Design review of a minibinder for a DUF4388 domain-containing protein

The target was a DUF4388 domain-containing protein from Bdellovibrionota.

Target sequence, possibly a single domain of the protein: MSEGLLNILEEQSAMGFTGKINVLLQKNSQSFAVVLMLEGQLIHCLGANKSGEKAMLDLIFQDVSSTYDFKLVVEPEVVSAEEGIFTWSVSDLKKKSRNVYENYLKNQKLRPPNNLKLLVNADFIIKGSDVLHHEFDVLSTISDYSRVQDIYENCALLEYEITHALVSLRKKGAIKVLAGG

Starting binder sequence: SEIEEEIEELAEELIKIAALIRKLKEYLKKNPDKSSKMIKFLISKFEKQYERIAEELEELIKKLQ

Backbone model:
């Protein structure tokens, strides 16, 4: 039924498309992402809480995973190279998206349940232990949202990166599980 | 009683977040030379989280009444 977002992007790329591809949620027509294409090349993607390369990869991941049902609105328009922050062929996107999905599969069983609630451990913060850049991004998100579902929905990282960071942070004693939830 | 259980859970979460904020603020007060932009940044986020949960709790209490 769905041909997948990659197939549609490939068709637009083959035609040398220049413009916007608006990705909307089928159920309510709300914007999920905007993809910019210049002469058949992918140059930008703007999502709700991600932009650029990660937004592009996350969009394909969500489509492949069937998390959402999408519809597309293709809008030809003038796009300058200065609006772009990367330059990928659709072939590049396919290779990168395969790598993202493979990493997702490796980490999938380590993902905590959606209803679980997490809290940052004050003693870890006070101690000043080193965290990797993506681990701090996850700590920052946990400081905004305690529920695992909300953490994954609001963090500017790919799903497997979030899972990897949570596992590492738990081992470091940086986070704890709240009772209930 | 599902509403009452949720109220209890949110109240416990607020208590734990408040304790976390207090502990970090006390640390900063006792260690002025170690003032950390990271700790201050995180306190700001925890305070916003506290406010959101407190609003949710208030709305649930209104539904019970």
């Amino acid at each position: 039924m769905s041909e997948g977002l990659l197939n549609i992007l490939e068709e637009q790329s083959a035609m040398g498309f220049t413009g916007k591809i608006n990705v909307l949620l089928q159920k309510n027509s709300q914007s999920f992402a905007v993809v910019l294409m210049l002469e058949g090349q992918l140059i930008h993607c703007l999502g709700a809480n991600k932009s650029g390369e990660k937004a592009m990869l996350d969009l394909i991941f969500q489509d492949v995973s069937s998390t959402y049902d999408f519809k597309l609105v293709v809008e030809p328009e003038v796009v300058s190279a200065e609006e772009g922050i990367f330059t990928w062929s659709v072939s590049d996107l396919k290779k990168k998206s395969r790598n993202v999905y493979e990493n997702y599969l490796k980490n999938q069983k380590l993902r905590p349940p959606n209803n679980l609630k997490l809290l940052v451990n004050a003693d870890f913060i006070i101690k000043g232990s080193d965290v990797l850049h993506h681990e701090f991004d996850v700590l920052s998100t946990i400081s905004d949202y305690s529920r695992v579902q909300d953490i994954y929905e609001n963090c500017a990282l790919l799903e497997y990166e979030i899972t990897h960071a949570l596992v590492s942070l738990r081992k470091k004693g940086a986070i704890k599980v709240l009772a209930g939830g | 009683s599902e509403i009452e259980e949720e109220i209890e859970e949110l109240a416990e979460e607020l208590i734990k977040i408040a304790a976390l904020i207090r502990k970090l603020k006390e640390y900063l007060k006792k260690n002025p030379d170690k003032s950390s932009k990271m700790i201050k940044f995180l306190i700001s986020k925890f305070e916003k989280q506290y406010e959101r949960i407190a609003e949710e709790l208030e709305e649930l209490i209104k539904k019970l009444q």

All structures and binding changes described here were predicted by computation, and none was observed experimentally.

The first design, with phenylalanine in place of Glu9 on the binder's first helix, was predicted to be severely damaging. The glutamate had only grazed the target's Gly180, yet the mutant could not be placed reliably on the target. So faint a contact did not explain the loss.

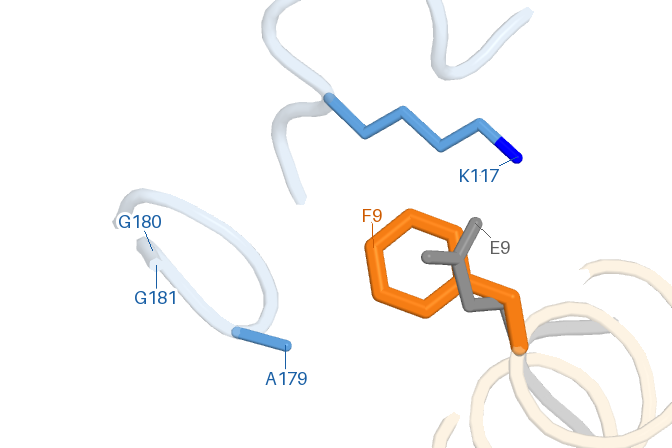
Phenylalanine in place of Glu9 near target Lys117 and Ala179 to Gly181, with the old side chain gray, the new one orange and target residues blue. In every panel, a dashed line is a polar contact in that particular model; the text follows the consensus of the predictions, so the two can differ.

Arginine in place of Phe41, on the binder's second helix, was predicted to be highly deleterious. The original ring had rested against the target's Phe136, whereas the mutant had no dependable modelled position. A charged group was probably a poor partner for that hydrophobic surface.

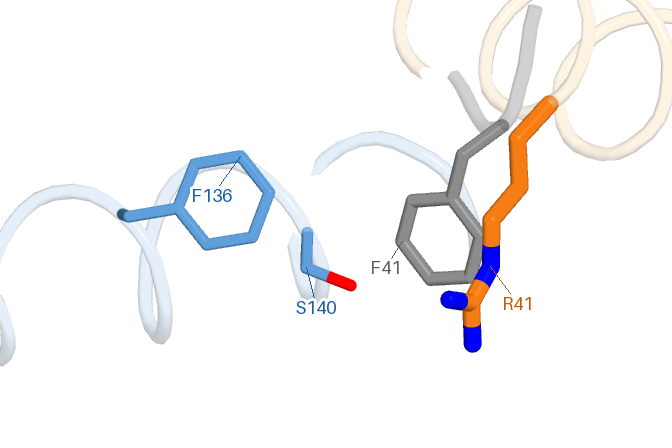
Arginine in place of Phe41, with target Phe136 and Ser140.

With serine in place of the binder's Phe46, predicted binding was stronger. The ring had lain against target Val120 and Ser143, while the serine only brushed Ser143, and binder Lys45 gained contact with target Asp144. Removing bulk may have let the second helix settle more comfortably. This design became the parent sequence, the basis for further mutation and comparison.

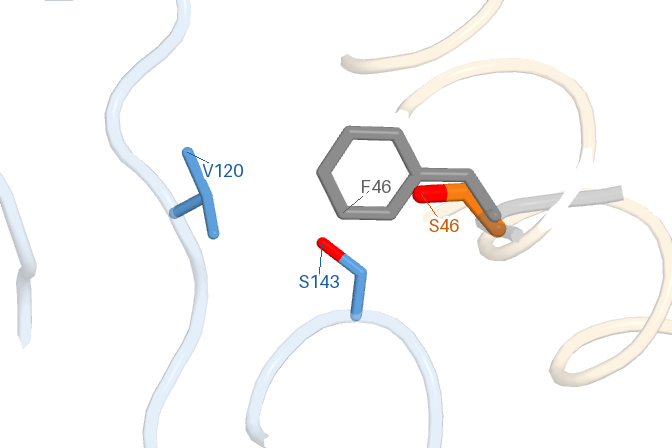
Serine in place of Phe46, with target Val120 and Ser143.

Asparagine in place of Gln49, one turn further along the binder, was predicted to be beneficial. Glutamine had touched target Ser143 and Asp144; asparagine kept the Asp144 contact and hydrogen-bonded to target Ser146, suggesting that the shorter amide fitted this polar site better. Binder Leu42 also reached target Phe136 and Ser140, and binder Arg52 met target Tyr145, although binder Lys45 left Ser140. The parent sequence now carried Ser46 and Asn49.

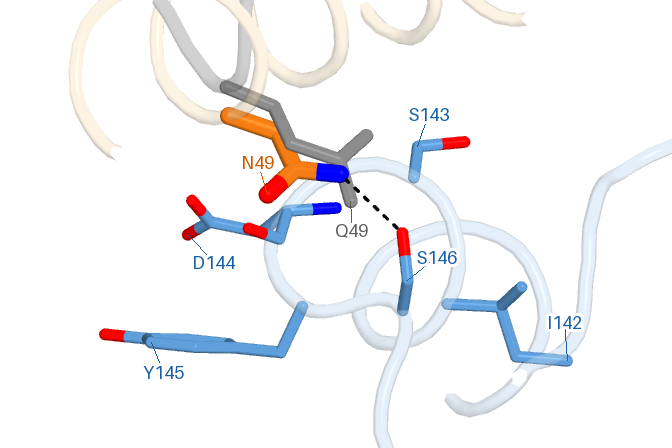
Asparagine in place of Gln49, with target residues Ile142 to Ser146.

A design with aspartate in place of Leu10, phenylalanine in place of Lys16 and histidine in place of Lys23 had much weaker predicted binding. Asp10 formed a salt bridge with target Lys117, and Phe16 added target Leu119 to the existing Leu178 contact. His23 touched target Ala122 and Ile126 but lacked the lysine's salt bridge to target Asp123. Elsewhere, binder Leu20 lost Leu119, and binder Leu42 lost target Phe136 and Ser140. These losses may have outweighed the gains, though no single mutation could be blamed.

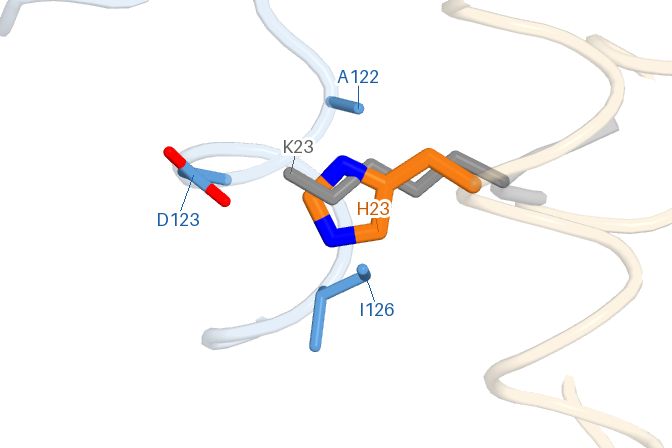
Histidine in place of Lys23, with target Ala122, Asp123 and Ile126.

Tyrosine in place of Leu10, leucine in place of Ile17 and serine in place of Tyr27 were together predicted to be damaging. Binder positions 10 and 17 stayed marginal to the interface, and Ser27 still touched target Ile126. However, binder Leu24, Ile39 and Leu42 lost target Ile126, Ile125 and Phe136, respectively. Looser hydrophobic packing was a plausible cause, which a new hydrogen bond from binder Asn49 to the backbone of target Ser143 apparently could not offset.

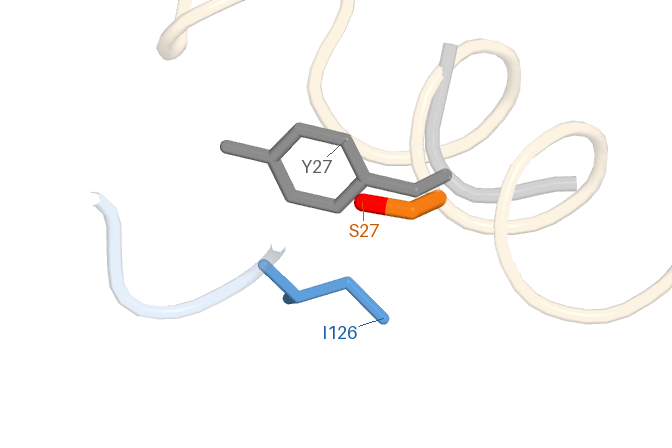
Serine in place of Tyr27, with target Ile126.

Phenylalanine in place of Glu9, now on the parent sequence containing Ser46 and Asn49, was predicted to be neutral. The glutamate had no persistent partner here, while the ring lay against target Lys117, Ala179 and Gly180, and binder Lys16 lost target Leu178. The gain and loss may have cancelled, but the contacts did not explain why this mutation had fared so differently in the starting sequence. It was not retained.

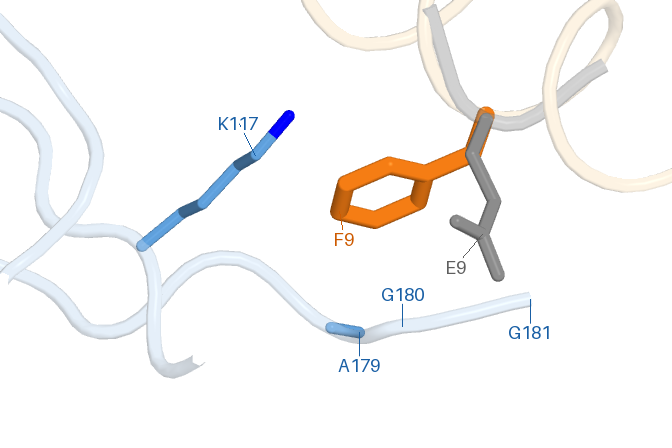
Phenylalanine in place of Glu9, with target Lys117, Ala179, Gly180 and Gly181.

Predicted binding was weaker with tyrosine in place of Arg52. The binder's arginine had formed a salt bridge with target Asp144, hydrogen-bonded to its backbone and leaned against target Tyr145. Tyrosine made no lasting contact, and binder Leu42 lost target Phe136 and Ser140. An uncharged ring seemed unable to hold this end of the helix against the acidic site.

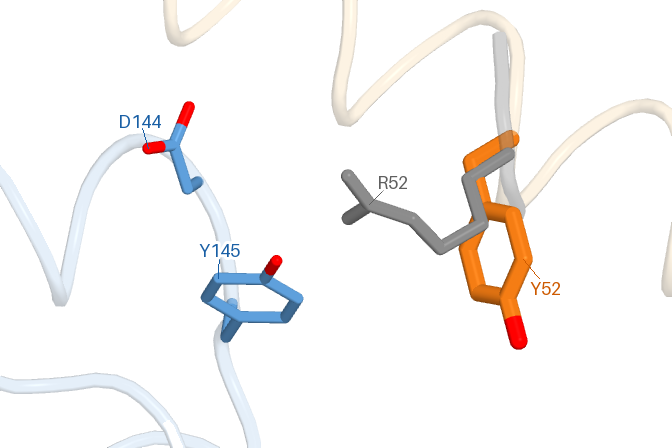
Tyrosine in place of Arg52, with target Asp144 and Tyr145.

Phenylalanine in place of the binder's Leu42 was predicted to be tolerated, with essentially no change. The ring kept target Ile125 and Phe136 and exchanged Ser140 for Leu139 and Ser143, while binder Lys45 gained a hydrogen bond to Ser140. Meanwhile, binder Ile39 lost Ile125 and binder Arg52 lost its salt bridge with target Asp144. The larger side chain appeared to fit at its neighbors' expense, and leucine was kept.

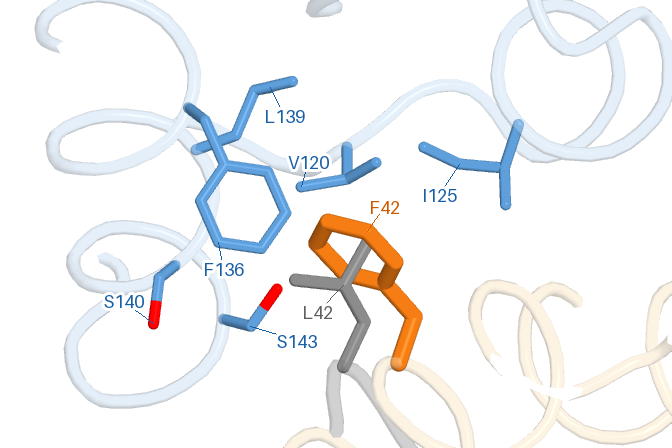
Phenylalanine in place of Leu42, with target Val120, Ile125, Phe136, Leu139, Ser140 and Ser143.

The design with phenylalanine in place of Tyr27 left predicted binding about the same. Either binder ring lay against target Ile126, and no other contact changed, suggesting that the hydroxyl contributed little. The parent sequence kept its tyrosine.

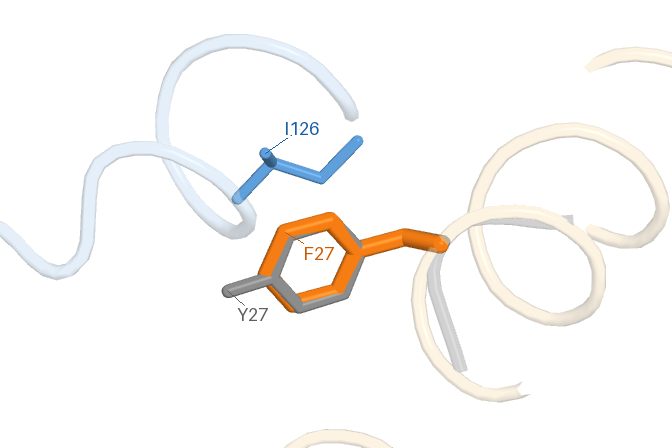
Phenylalanine in place of Tyr27, with target Ile126.

Combining proline in place of Leu10, valine in place of Ile39 and arginine in place of Lys45 was predicted to be strongly deleterious. Pro10 lost the leucine's faint contact with target Lys117, and the shorter Val39 scarcely reached target Ile125. Arg45 preserved the salt bridge with target Asp144 and added a hydrogen bond to the backbone of target Ser140, but binder Leu42 lost Ser140 and target Phe136. Proline tends to disrupt helices and was a likely culprit, although its effect was not isolated.

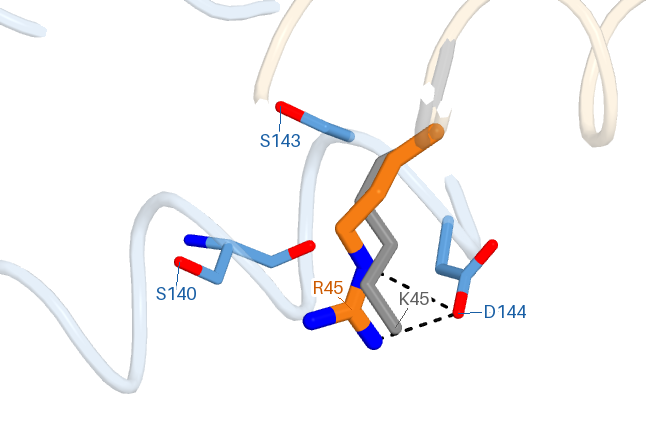
Arginine in place of Lys45, with target Ser140, Ser143 and Asp144.

Threonine in place of Arg52 was predicted to be damaging. Like tyrosine, it kept none of the arginine's interactions with target Asp144 and Tyr145, and binder Leu42 again lost target Phe136 and Ser140. Similar results from a large and a small uncharged residue suggested that this position needed arginine's combination of charge and reach.

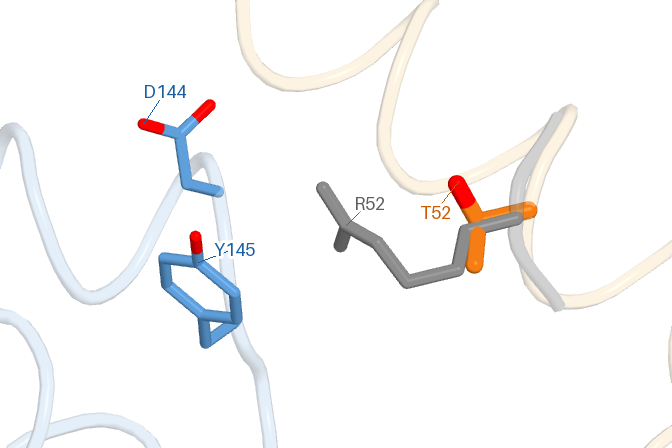
Threonine in place of Arg52, with target Asp144 and Tyr145.

Histidine in place of Glu12, isoleucine in place of Leu20 and leucine in place of Phe41 were jointly predicted to be advantageous. Where Glu12 had only skimmed target Ala179, His12 rested on target Leu178. Ile20 kept target Leu119 and traded Ala122 for Val120, while Leu41 gave up target Ser140 but kept a hydrophobic contact with target Phe136. Binder Lys16, Lys23 and Lys45 gained contact with target Leu119, Ile126 and Ser140, respectively. A snugger overall fit may have been responsible, but the credit could not be divided. All three mutations entered the parent sequence.

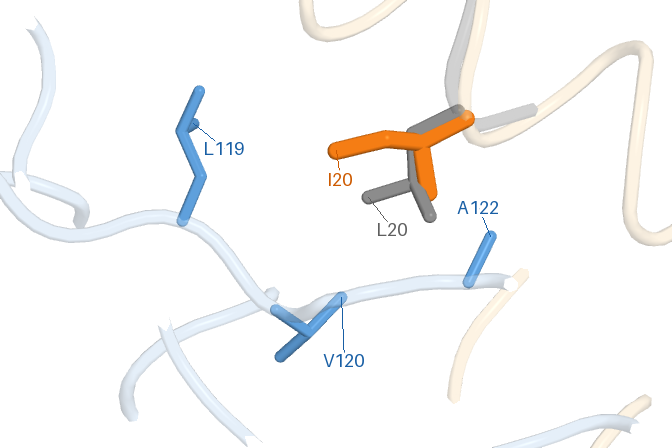
Isoleucine in place of Leu20, with target Leu119, Val120 and Ala122.

With aspartate in place of the binder's Met38, predicted binding was far weaker. Methionine had lain against target Phe136, and the mutant yielded no trustworthy arrangement with the target. As at position 41, a charge beside this aromatic ring was probably unfavorable.

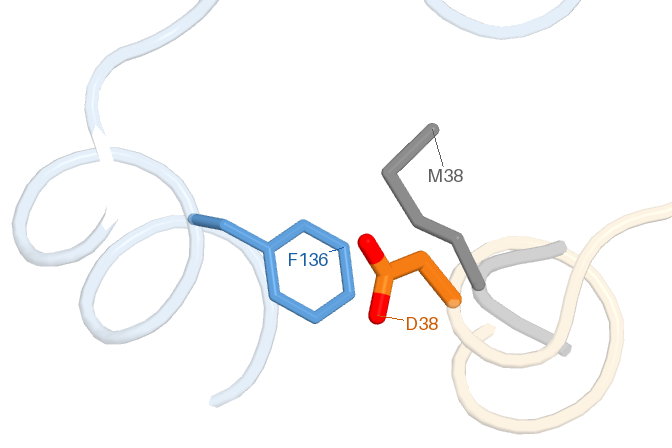
Aspartate in place of Met38 beside target Phe136, with the variant overlaid on the parent's pose.

A design with arginine in place of Glu9, serine in place of Leu10 and tyrosine in place of Lys23 was predicted to be severely damaging. Glu9 and Leu10 had only light contact with target Gly181 and Lys117, whereas Lys23 had touched target Ala122 and Ile126 and formed a salt bridge with Asp123. The mutant could not be positioned with any certainty. Losing that bridge may have mattered, as might removing a leucine that could support the binder's fold, but the causes could not be separated.

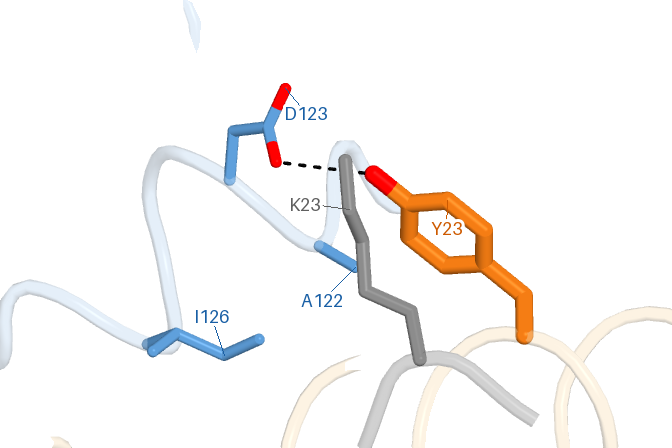
Tyrosine in place of Lys23, with target Ala122, Asp123 and Ile126.

The best design overall carried His12, Ile20, Leu41, Ser46 and Asn49. Its modelled interface was well defined, and its predicted binding was much stronger than that of the starting sequence.

Final binder sequence: SEIEEEIEELAHELIKIAAIIRKLKEYLKKNPDKSSKMIKLLISKSEKNYERIAEELEELIKKLQ

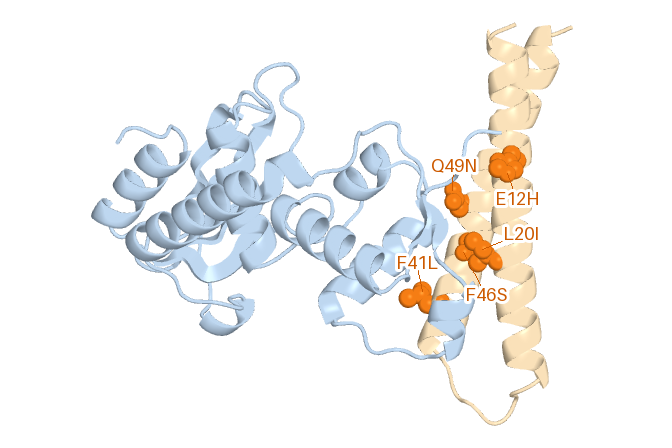
The final complex, with the target pale blue, the binder pale orange and side chains that differ from the start as orange spheres.

The predictions favored a binder that covered the target's hydrophobic surface with nonpolar side chains. Binder Ile20 met target Leu119 and Val120; binder Leu24, Tyr27 and Ile39 covered target Ile125 and Ile126; and binder Met38, Leu41 and Leu42 surrounded target Phe136. Phenylalanine served about equally well at binder positions 27 and 42, whereas small serine was preferred to it at 46.

Around that surface, the predictions favored complementary polar groups: a short amide at binder position 49 for target Ser146, and arginine at 52 for target Asp144, which binder Lys45 and Lys48 also engaged. Binder Glu13 and Lys23 paired with target Lys117 and Asp123, though neither was tested alone. The clearest things to avoid were charge beside target Phe136 and uncharged replacements for binder Arg52. Every design that altered binder Leu10 or Lys23 also had weaker predicted binding, but always in combination with other mutations, so those positions call for caution.